# Side-chain chemistry of a minibinder against a Bursaphelenchus MSP domain-containing protein

This site on an MSP domain-containing protein from Bursaphelenchus posed a mixed chemical problem. Much of it consisted of loops with exposed backbone, and its nonpolar side chains lay near a highly charged, mostly acidic stretch. A binder had to cover the nonpolar surface while leaving the polar groups paired or open to water.

Target sequence: MPPKAPTQEKLVPLIDVSPKSQKVAAAGGSFQLQLTSIADKPAAIRIKTSNNEFYRVKPVYQVIKPKEKKTLDVVRIPGPASKDKIIVQSMETREDEEPQDPFKAGCLPIEIHIEITAA

Starting minibinder, 73 residues: SEVEEELAGYSPEERHAYFYRKMVEMLQSMSKKARKLAIRFLQENGLTFESFMRKYSRKEVRRIKEEIEREAQ

Modelled complex:
């Protein structure tokens, strides 16, 4: 029974996302998240939410190249108070890749969760 | 399967890292056209990359990759 040692490499994030938590009016509002490359390779980005009914994000897909910073626009649609998440998924890719394509292979990407309080 | 034996004792996080890295390694070695054909192969067969790796032997994975690369040329 061969144990696998901790040398099975941890996945390290490709991007930093700020802020890590955000408040927004449950009655509606908007805010921005900043995505910053912290890798030496391009990252494909896909955005998901824990509550798709009450959030719209733009862009849903993009590629972030090394040394780039990008903004994600988030709109909260009026609804009941809630605690939600914006889920920023990333996968290593190439600069000219169509950003949705890496996600079609179906492996779970690297995820960063941003906590949202709608009150 | 060969992959199941390799992953014996891995935590869920370690399995995630294993399949993520294997997928990135394979796709990064392929042309853009080959990557699109590989995704098409997975979709037509109802597979994710992980289930593909679990279903086929290493020899079969290599053969399938080579066929896709030839088609992409």
């Amino acid at each position: 029974m061969p144990p696998k040692a901790p040398t099975q490499e941890k996945l390290v994030p490709l991007i930093d996302v700020s802020p890590k938590s955000q408040k927004v009016a449950a009655a509606g509002g908007s805010f921005q998240l900043q995505l910053t490359s912290i890798a030496d390779k391009p990252a494909a980005i896909r955005i998901k939410t824990s509550n798709n009914e009450f959030y719209r994000v733009k862009p849903v897909y993009q590629v972030i190249k090394p040394k780039e910073k990008k903004t994600l626009d988030v709109v909260r649609i009026p609804g009941p108070a809630s605690k939600d998440k914006i889920i920023v998924q990333s996968m290593e890719t190439r600069e000219d890749e169509e950003p949705q394509d890496p996600f079609k292979a179906g492996c779970l990407p690297i995820e960063i969760h941003i906590e949202i309080t709608a009150a | 399967s060969e992959v199941e034996e390799e992953l014996a004792g891995y935590s869920p996080e370690e399995r995630h890292a294993y399949f993520y890295r294997k997928m990135v390694e394979m796709l990064q070695s392929m042309s853009k056209k080959a990557r699109k054909l590989a995704i098409r192969f997975l979709q037509e067969n109802g597979l994710t990359f992980e289930s593909f790796m679990r279903k086929y032997s290493r020899k079969e994975v290599r053969r399938i990759k080579e066929e896709i690369e030839r088609e992409a040329q």

All structures and binding outcomes described here came from prediction, and none was measured.

In the starting model, binder helix 2 lay across target L11, M91 and I110, while helix 3 faced the target segment from R94 to A105. A script chose the substitutions, and each variant was built on and compared with the best design so far, called the incumbent. Substitutions always refer to the binder.

## The flanking loops and helix 3

The first variant was Y10→M/K32→M. Binder Y10, in a loop, had rested against target Q8, and binder K32 on helix 3 had hydrogen-bonded to the backbone of target D96. The pair was computed to be strongly unfavorable, and the binder could not be placed reliably. Methionine offers neither an aromatic face nor a side-chain hydrogen-bond donor, so either loss could have been responsible.

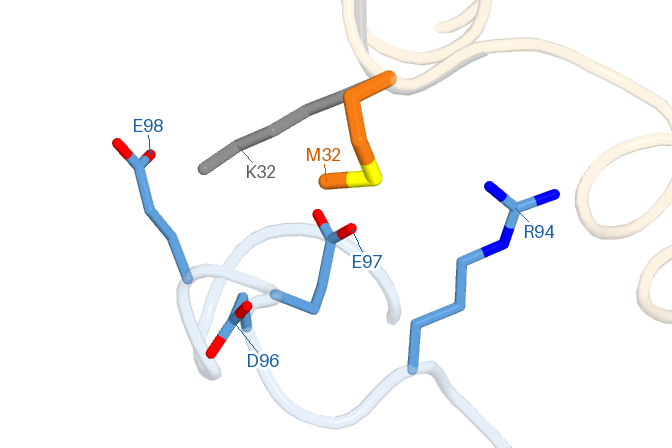
K32→M laid onto the incumbent's pose near target R94, D96, E97 and E98, with the old side chain gray, the new one orange and target residues blue. In every panel, a dashed line is a polar contact in that particular model; the description keeps to bonds found in a majority of the models.

L42→H replaced a helix 3 leucine that touched target A105. It was computed to be about neutral and was not kept. The histidine made no consistent target contact, and the backbone hydrogen bond of binder F49 moved from target A105 to G106. This edge of the interface apparently had room to adjust.

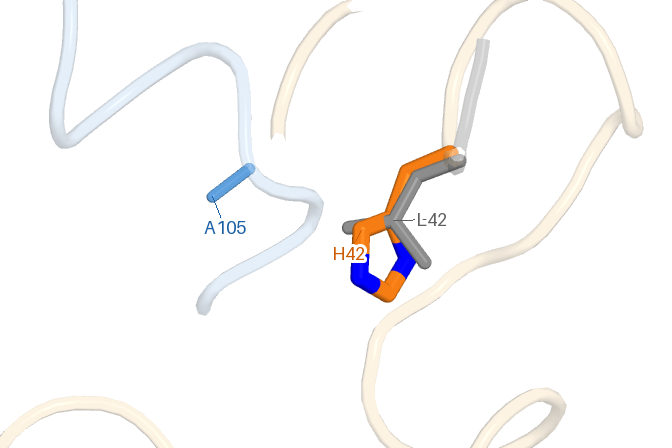
L42→H beside target A105.

Y10→F/M30→S altered the loop tyrosine next to target Q8 and a loop methionine whose backbone hydrogen-bonded to target R94. The computed effect was strongly unfavorable, with no dependable binding geometry. The missing tyrosine hydroxyl may have mattered, or the small serine may have loosened its loop.

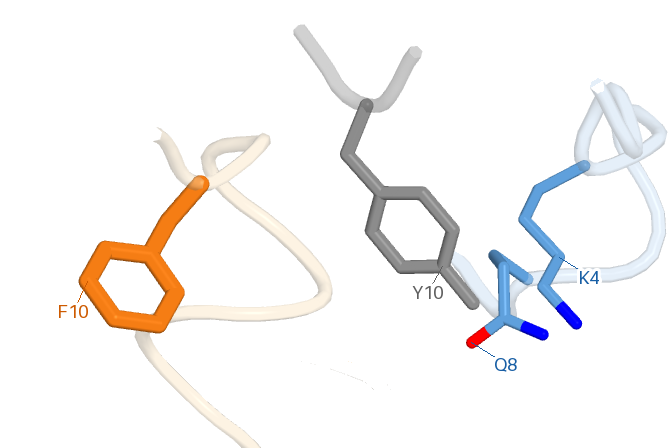
Y10→F laid onto the incumbent's pose near target K4 and Q8.

## Helix 2 and the charged rim

In Y20→I/K36→L, both positions became aliphatic. Binder Y20 on helix 2 had nestled among target L11, M91 and I110 and hydrogen-bonded to the backbone of target E92. Binder K36 on helix 3 had formed salt bridges with target E98 and D101. This variant was computed to be strongly unfavorable and yielded no credible complex. Neither new side chain could supply the old polar interactions, a plausible cause at either position.

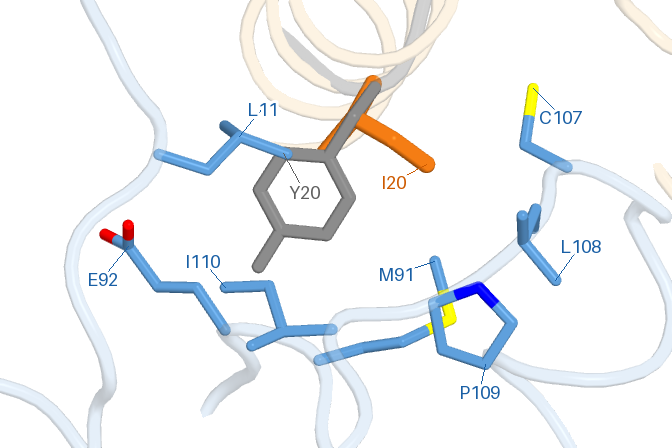
Y20→I laid onto the incumbent's pose among target L11, M91, E92 and I110.

R21→M/K36→R changed the same lysine along with a helix 2 arginine, which had lain against target E9 and L11 and hydrogen-bonded to the backbone of target E9 and K10. The result was computed to be unfavorable. Methionine touched target Q8 and L11 without those hydrogen bonds, and the new arginine paired only with target D101. These losses probably outweighed a new salt bridge from binder E14 to target K4.

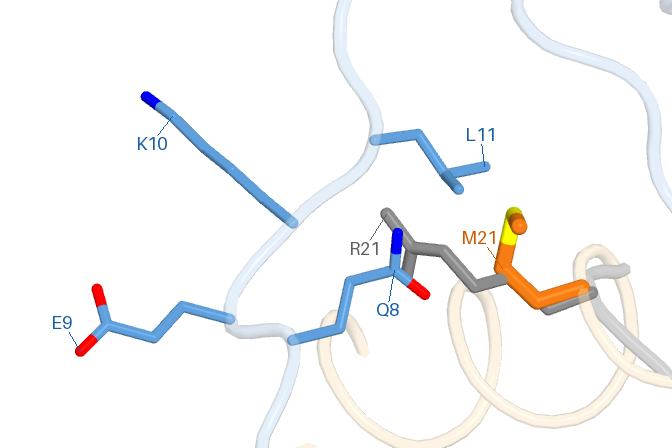
R21→M beside target Q8, E9, K10 and L11.

Q43→E/E50→M involved residues on helices 3 and 4 that only grazed target K104 and C107, respectively. Together they were computed to be unfavorable. The new glutamate remained at the fringe of target K104 without forming a salt bridge, and the methionine found no lasting partner. The contacts did not explain the decline.

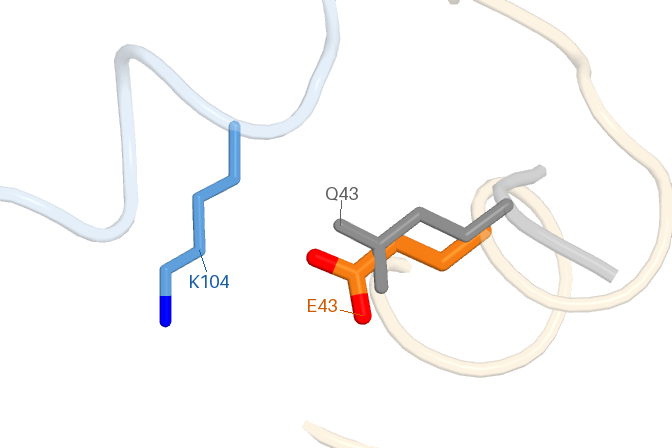
Q43→E beside target K104.

Y20→L changed only the tyrosine that joined target L11, M91 and I110 to the E92 backbone. On its own, it was computed to be strongly unfavorable, leaving the binder without a well-defined placement. Hydrophobicity alone therefore seemed insufficient here, probably because leucine lacks tyrosine's reach, flat ring and hydroxyl.

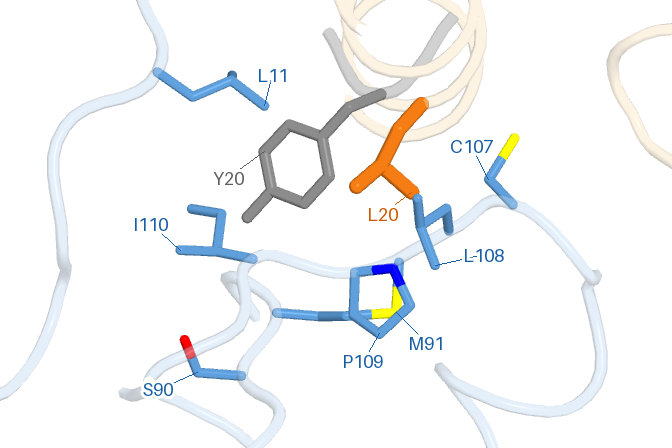
Y20→L laid onto the incumbent's pose near target L11, M91, P109 and I110.

## The outer surface and the start of helix 2

K59→A/R62→E removed positive charges from helix 5, where neither residue had a regular target contact. The pair was computed to be favorable and became the incumbent. The new residues also stayed clear of the target, so contacts offered no explanation. Less charge repulsion within this lysine- and arginine-rich stretch, or alanine's preference for helices, may have helped the binder's fold.

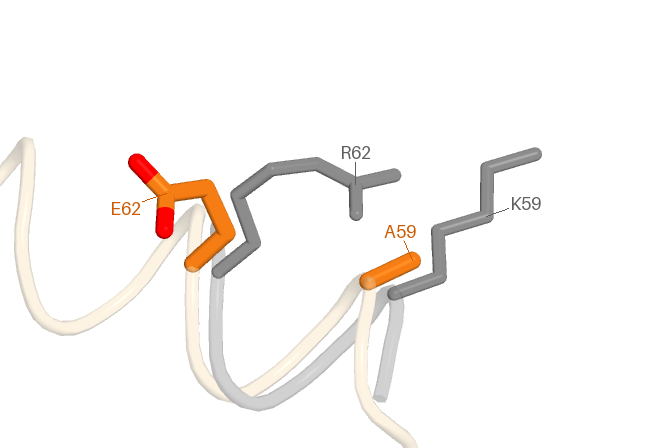
K59→A/R62→E, with no target residue close enough to be drawn.

E6→L/H16→R came next. Binder E6 on helix 1 had brushed target A5, while binder H16 on helix 2 had sat against target L11 and L108 and hydrogen-bonded to the backbone of target L108 and P109. The combination was computed to be unfavorable. Leucine skimmed target P3, and arginine kept the L108 packing and P109 bond but lost the L11 contact and L108 bond. Binder R21 also lost its bond to target E9, although binder Y10 gained one to the target A5 backbone. A poorer fit of the longer arginine was one possible cause.

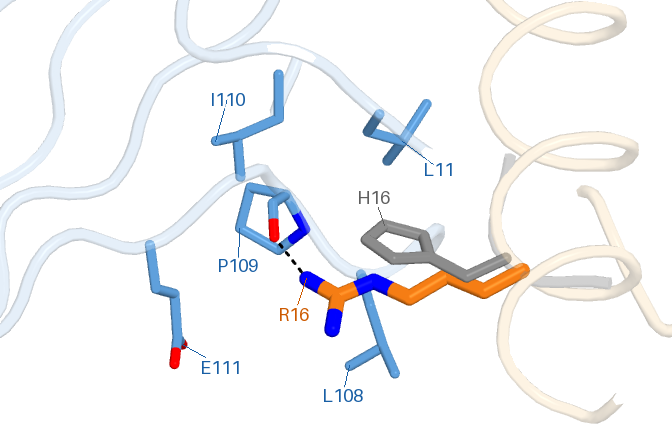
H16→R, from E6→L/H16→R, near target L11, L108 and P109.

H16→R was then made alone, replacing the same histidine beside target L11, L108 and P109. It too was computed to be unfavorable. Arginine again retained only the L108 packing and P109 bond, while binder R21 gave up target E9 and K10 for a salt bridge with target E92. The substitution was thus costly by itself, suggesting that the compact histidine ring better matched this stretch of backbone.

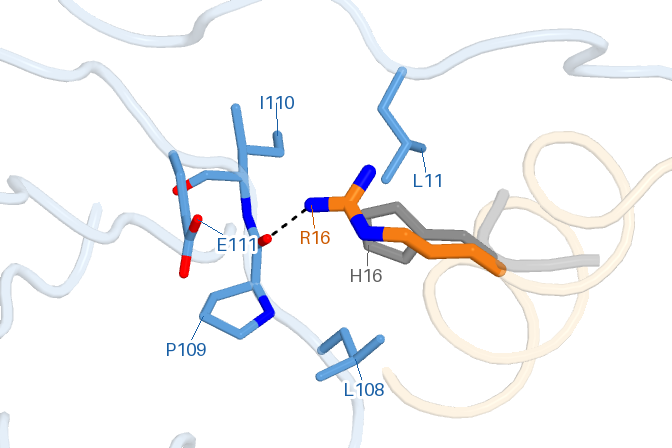
H16→R alone, near target L11, L108, P109 and I110.

## Along helices 2 and 3

E14→D/L27→F modified both ends of helix 2. The glutamate had lain against target T7 and Q8, and the leucine had no persistent target contact. Computed to be favorable, both substitutions were carried forward. Aspartate kept only the Q8 contact, and phenylalanine just reached target A105. The larger ring may have filled spare room at the interface, but its effect was not separated from that of the aspartate.

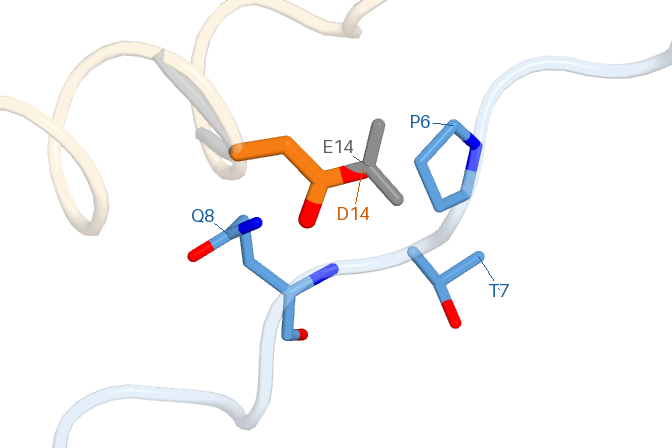
E14→D beside target P6, T7 and Q8.

Y20→H/T48→Q put a different ring in place of the tyrosine at target L11, M91, E92 and I110, and lengthened a loop threonine that touched target G106. The outcome was computed to be strongly unfavorable, and no trustworthy arrangement of the chains emerged. Histidine is shorter and more polar than tyrosine and may have been unable to both cover the patch and reach the backbone. The glutamine could also have contributed.

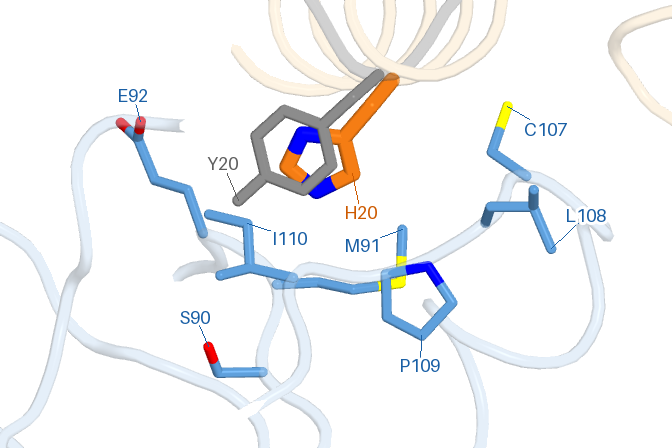
Y20→H near target M91, E92, P109 and I110.

V24→N/L42→M exchanged a helix 2 valine against target E92 and the helix 3 leucine against target A105. This pair was computed to be strongly unfavorable, even though both new residues kept those partners. Binder Q28 lost its hydrogen bond to target T93 and its packing against target R94, and the salt bridge to target E98 passed from binder K32 to K36. Asparagine, which is polar and a poor helix former, may have disturbed the next helical turn, though it was not tested alone.

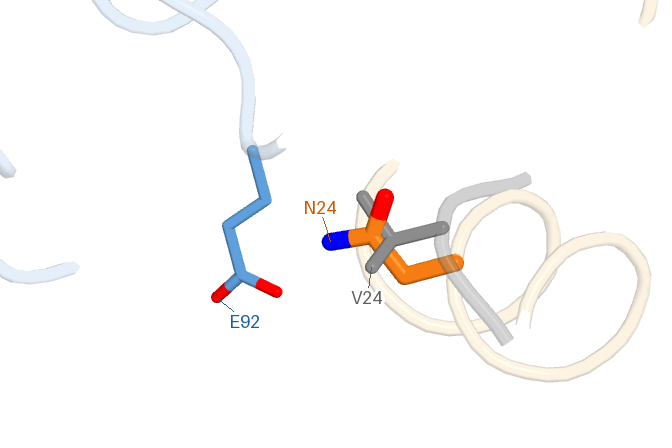
V24→N beside target E92.

In Y18→F/R35→M, the helix 2 tyrosine had made only glancing contact with target Q8. The helix 3 arginine had formed salt bridges with target D96 and E97 while lying against the like-charged target R94. The variant was computed to be strongly unfavorable, and its position on the target was uncertain. Losing the salt bridges probably cost more than was gained by relieving repulsion, although a role for the tyrosine hydroxyl remained possible.

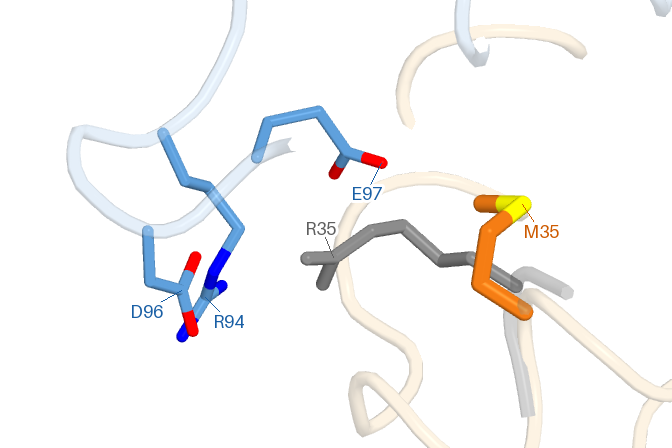
R35→M laid onto the incumbent's pose near target R94, D96 and E97.

A38→F enlarged a helix 3 alanine that had no sustained contact with the target. The substitution was computed to be favorable and joined the incumbent. Phenylalanine did not engage the target either, so direct contacts could not account for the gain. It may have improved packing within the binder, supporting the helix that carried R35, K36 and I39.

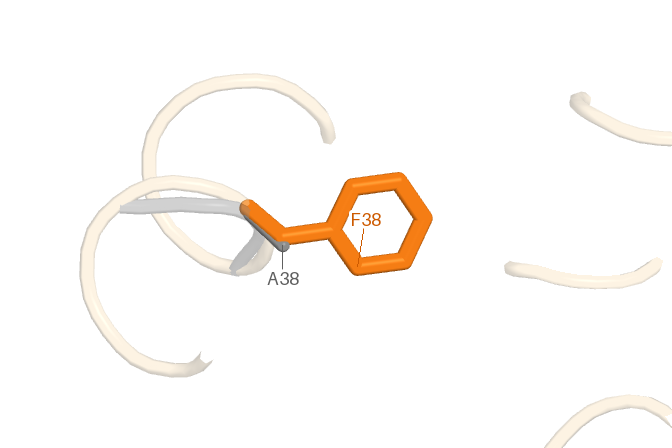
A38→F, with no target residue near enough to be shown.

Y20→K/T48→W replaced the tyrosine, which now touched target P109 as well as L11, M91, E92 and I110, and the threonine, now only lightly against target A105 and G106. The computed result was strongly unfavorable, with no convincing bound orientation. Lysine would have brought a charge onto a nonpolar patch, and tryptophan may have crowded the loop. The outcome matched that of every other variant lacking Y20.

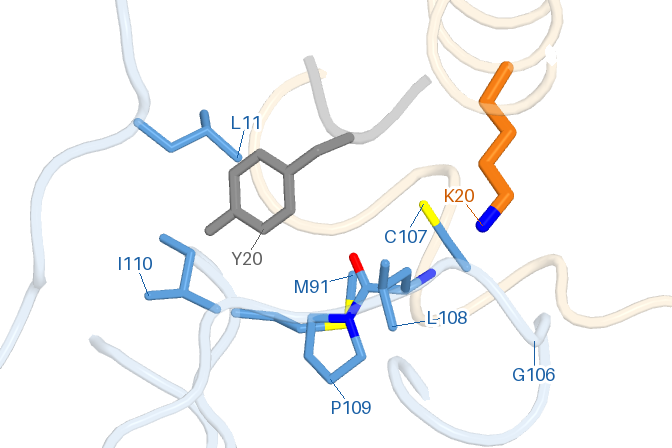
Y20→K laid onto the incumbent's pose near target L11, M91, P109 and I110.

## Around the C-terminal turns of helix 2

G9→W/Q28→E changed a loop glycine that grazed target A5 and a helix 2 glutamine that hydrogen-bonded to the backbone of target T93. These substitutions were computed to be strongly unfavorable, and the complex could not be modelled with confidence. Charged glutamate cannot donate a hydrogen bond as an amide can, and it may have been repelled by target E92. Tryptophan might equally have strained a loop shaped around glycine.

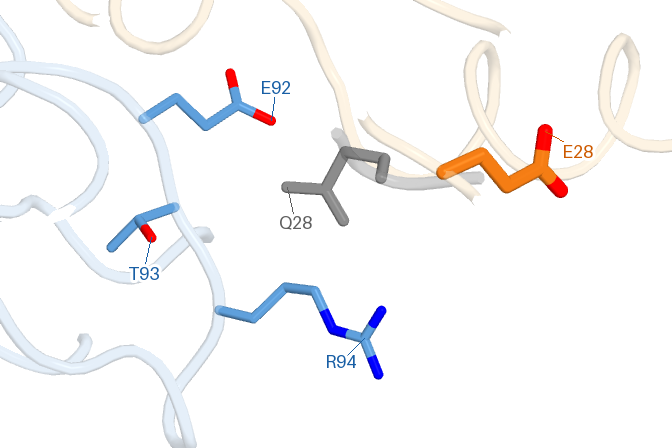
Q28→E laid onto the incumbent's pose near target E92, T93 and R94.

F27→Q/I39→M removed a ring in light contact with target R94, P102 and A105, together with a helix 3 isoleucine set against target D101 and K104. The change was computed to be strongly unfavorable. Glutamine still brushed target R94 and P102, and methionine shifted to target K104 and A105. Binder M23, K32 and R35 lost their packing against target P102, E98 and E97, respectively. A more polar, flexible pair may have loosened the surrounding cluster, but their shares could not be separated.

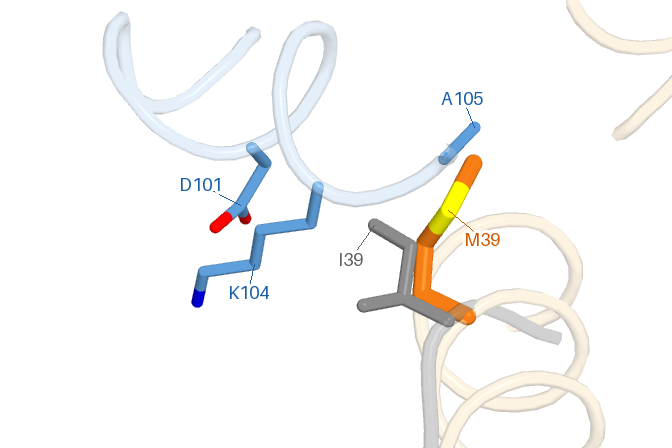
I39→M beside target D101, K104 and A105.

M23→F/Q28→N replaced a helix 2 methionine lying against target M91, P102, A105 and C107, and shortened the glutamine bonded to the target T93 backbone. This variant was computed to be favorable and became the incumbent. Phenylalanine kept all of the methionine's partners. Asparagine hydrogen-bonded to the target E92 backbone, lay against target T93 and R94, and bonded to R94 through its own backbone. Binder F27 settled onto target P102, and binder A17 and Y18 onto target Q8, while binder K32 and I39 lost packing against target E98 and D101. A rigid ring and a shorter amide may have seated helix 2 more closely, though neither was tested alone.

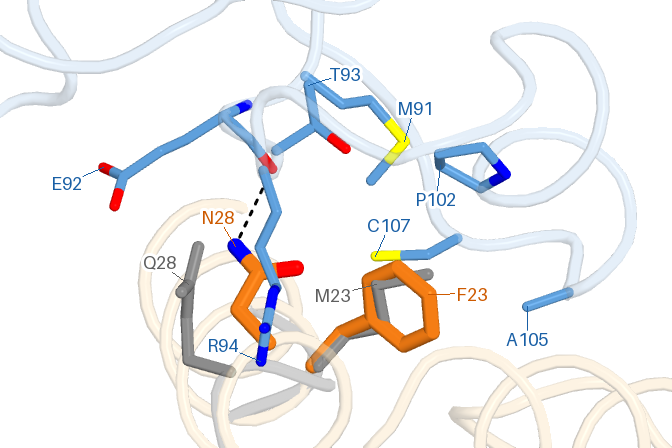
M23→F/Q28→N among target M91, E92, T93, R94, P102, A105 and C107.

## The interface as a whole

The best design carried E14→D/M23→F/L27→F/Q28→N/A38→F/K59→A/R62→E. It was computed to be far more favorable than the starting design, and its interface was predicted with confidence.

Final sequence: SEVEEELAGYSPEDRHAYFYRKFVEMFNSMSKKARKLFIRFLQENGLTFESFMRKYSRAEVERIKEEIEREAQ

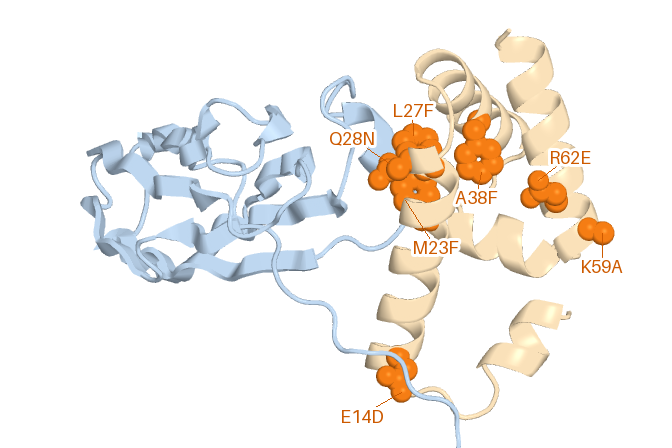
The whole final complex, with the target pale blue, the binder pale orange and the side chains that differ from the start as orange spheres.

The predictions favored a binder helix that combined nonpolar packing with hydrogen bonds to exposed target backbone. The clearest case was tyrosine at binder position 20, which covered target L11, M91, P109 and I110 while reaching the E92 backbone. Histidine was preferred to arginine at position 16. Paired substitutions gave less direct support for arginine at 21, valine at 24, a short neutral amide at 28, and phenylalanines at 23 and 27 near target P102.

On binder helix 3, the favored designs kept positive side chains at 32, 35 and 36 opposite target D96, E97, E98 and D101, with isoleucine at 39. They also kept binder Y10 beside target Q8. All of these preferences rested on paired changes. Away from the target, the predictions favored phenylalanine at 38 and a less positive helix 5.

The predictions argued most firmly against replacing binder Y20, and more tentatively against trading hydrogen-bond donors or salt bridges for plain hydrophobic side chains, or placing polar residues at binder positions 24 and 27.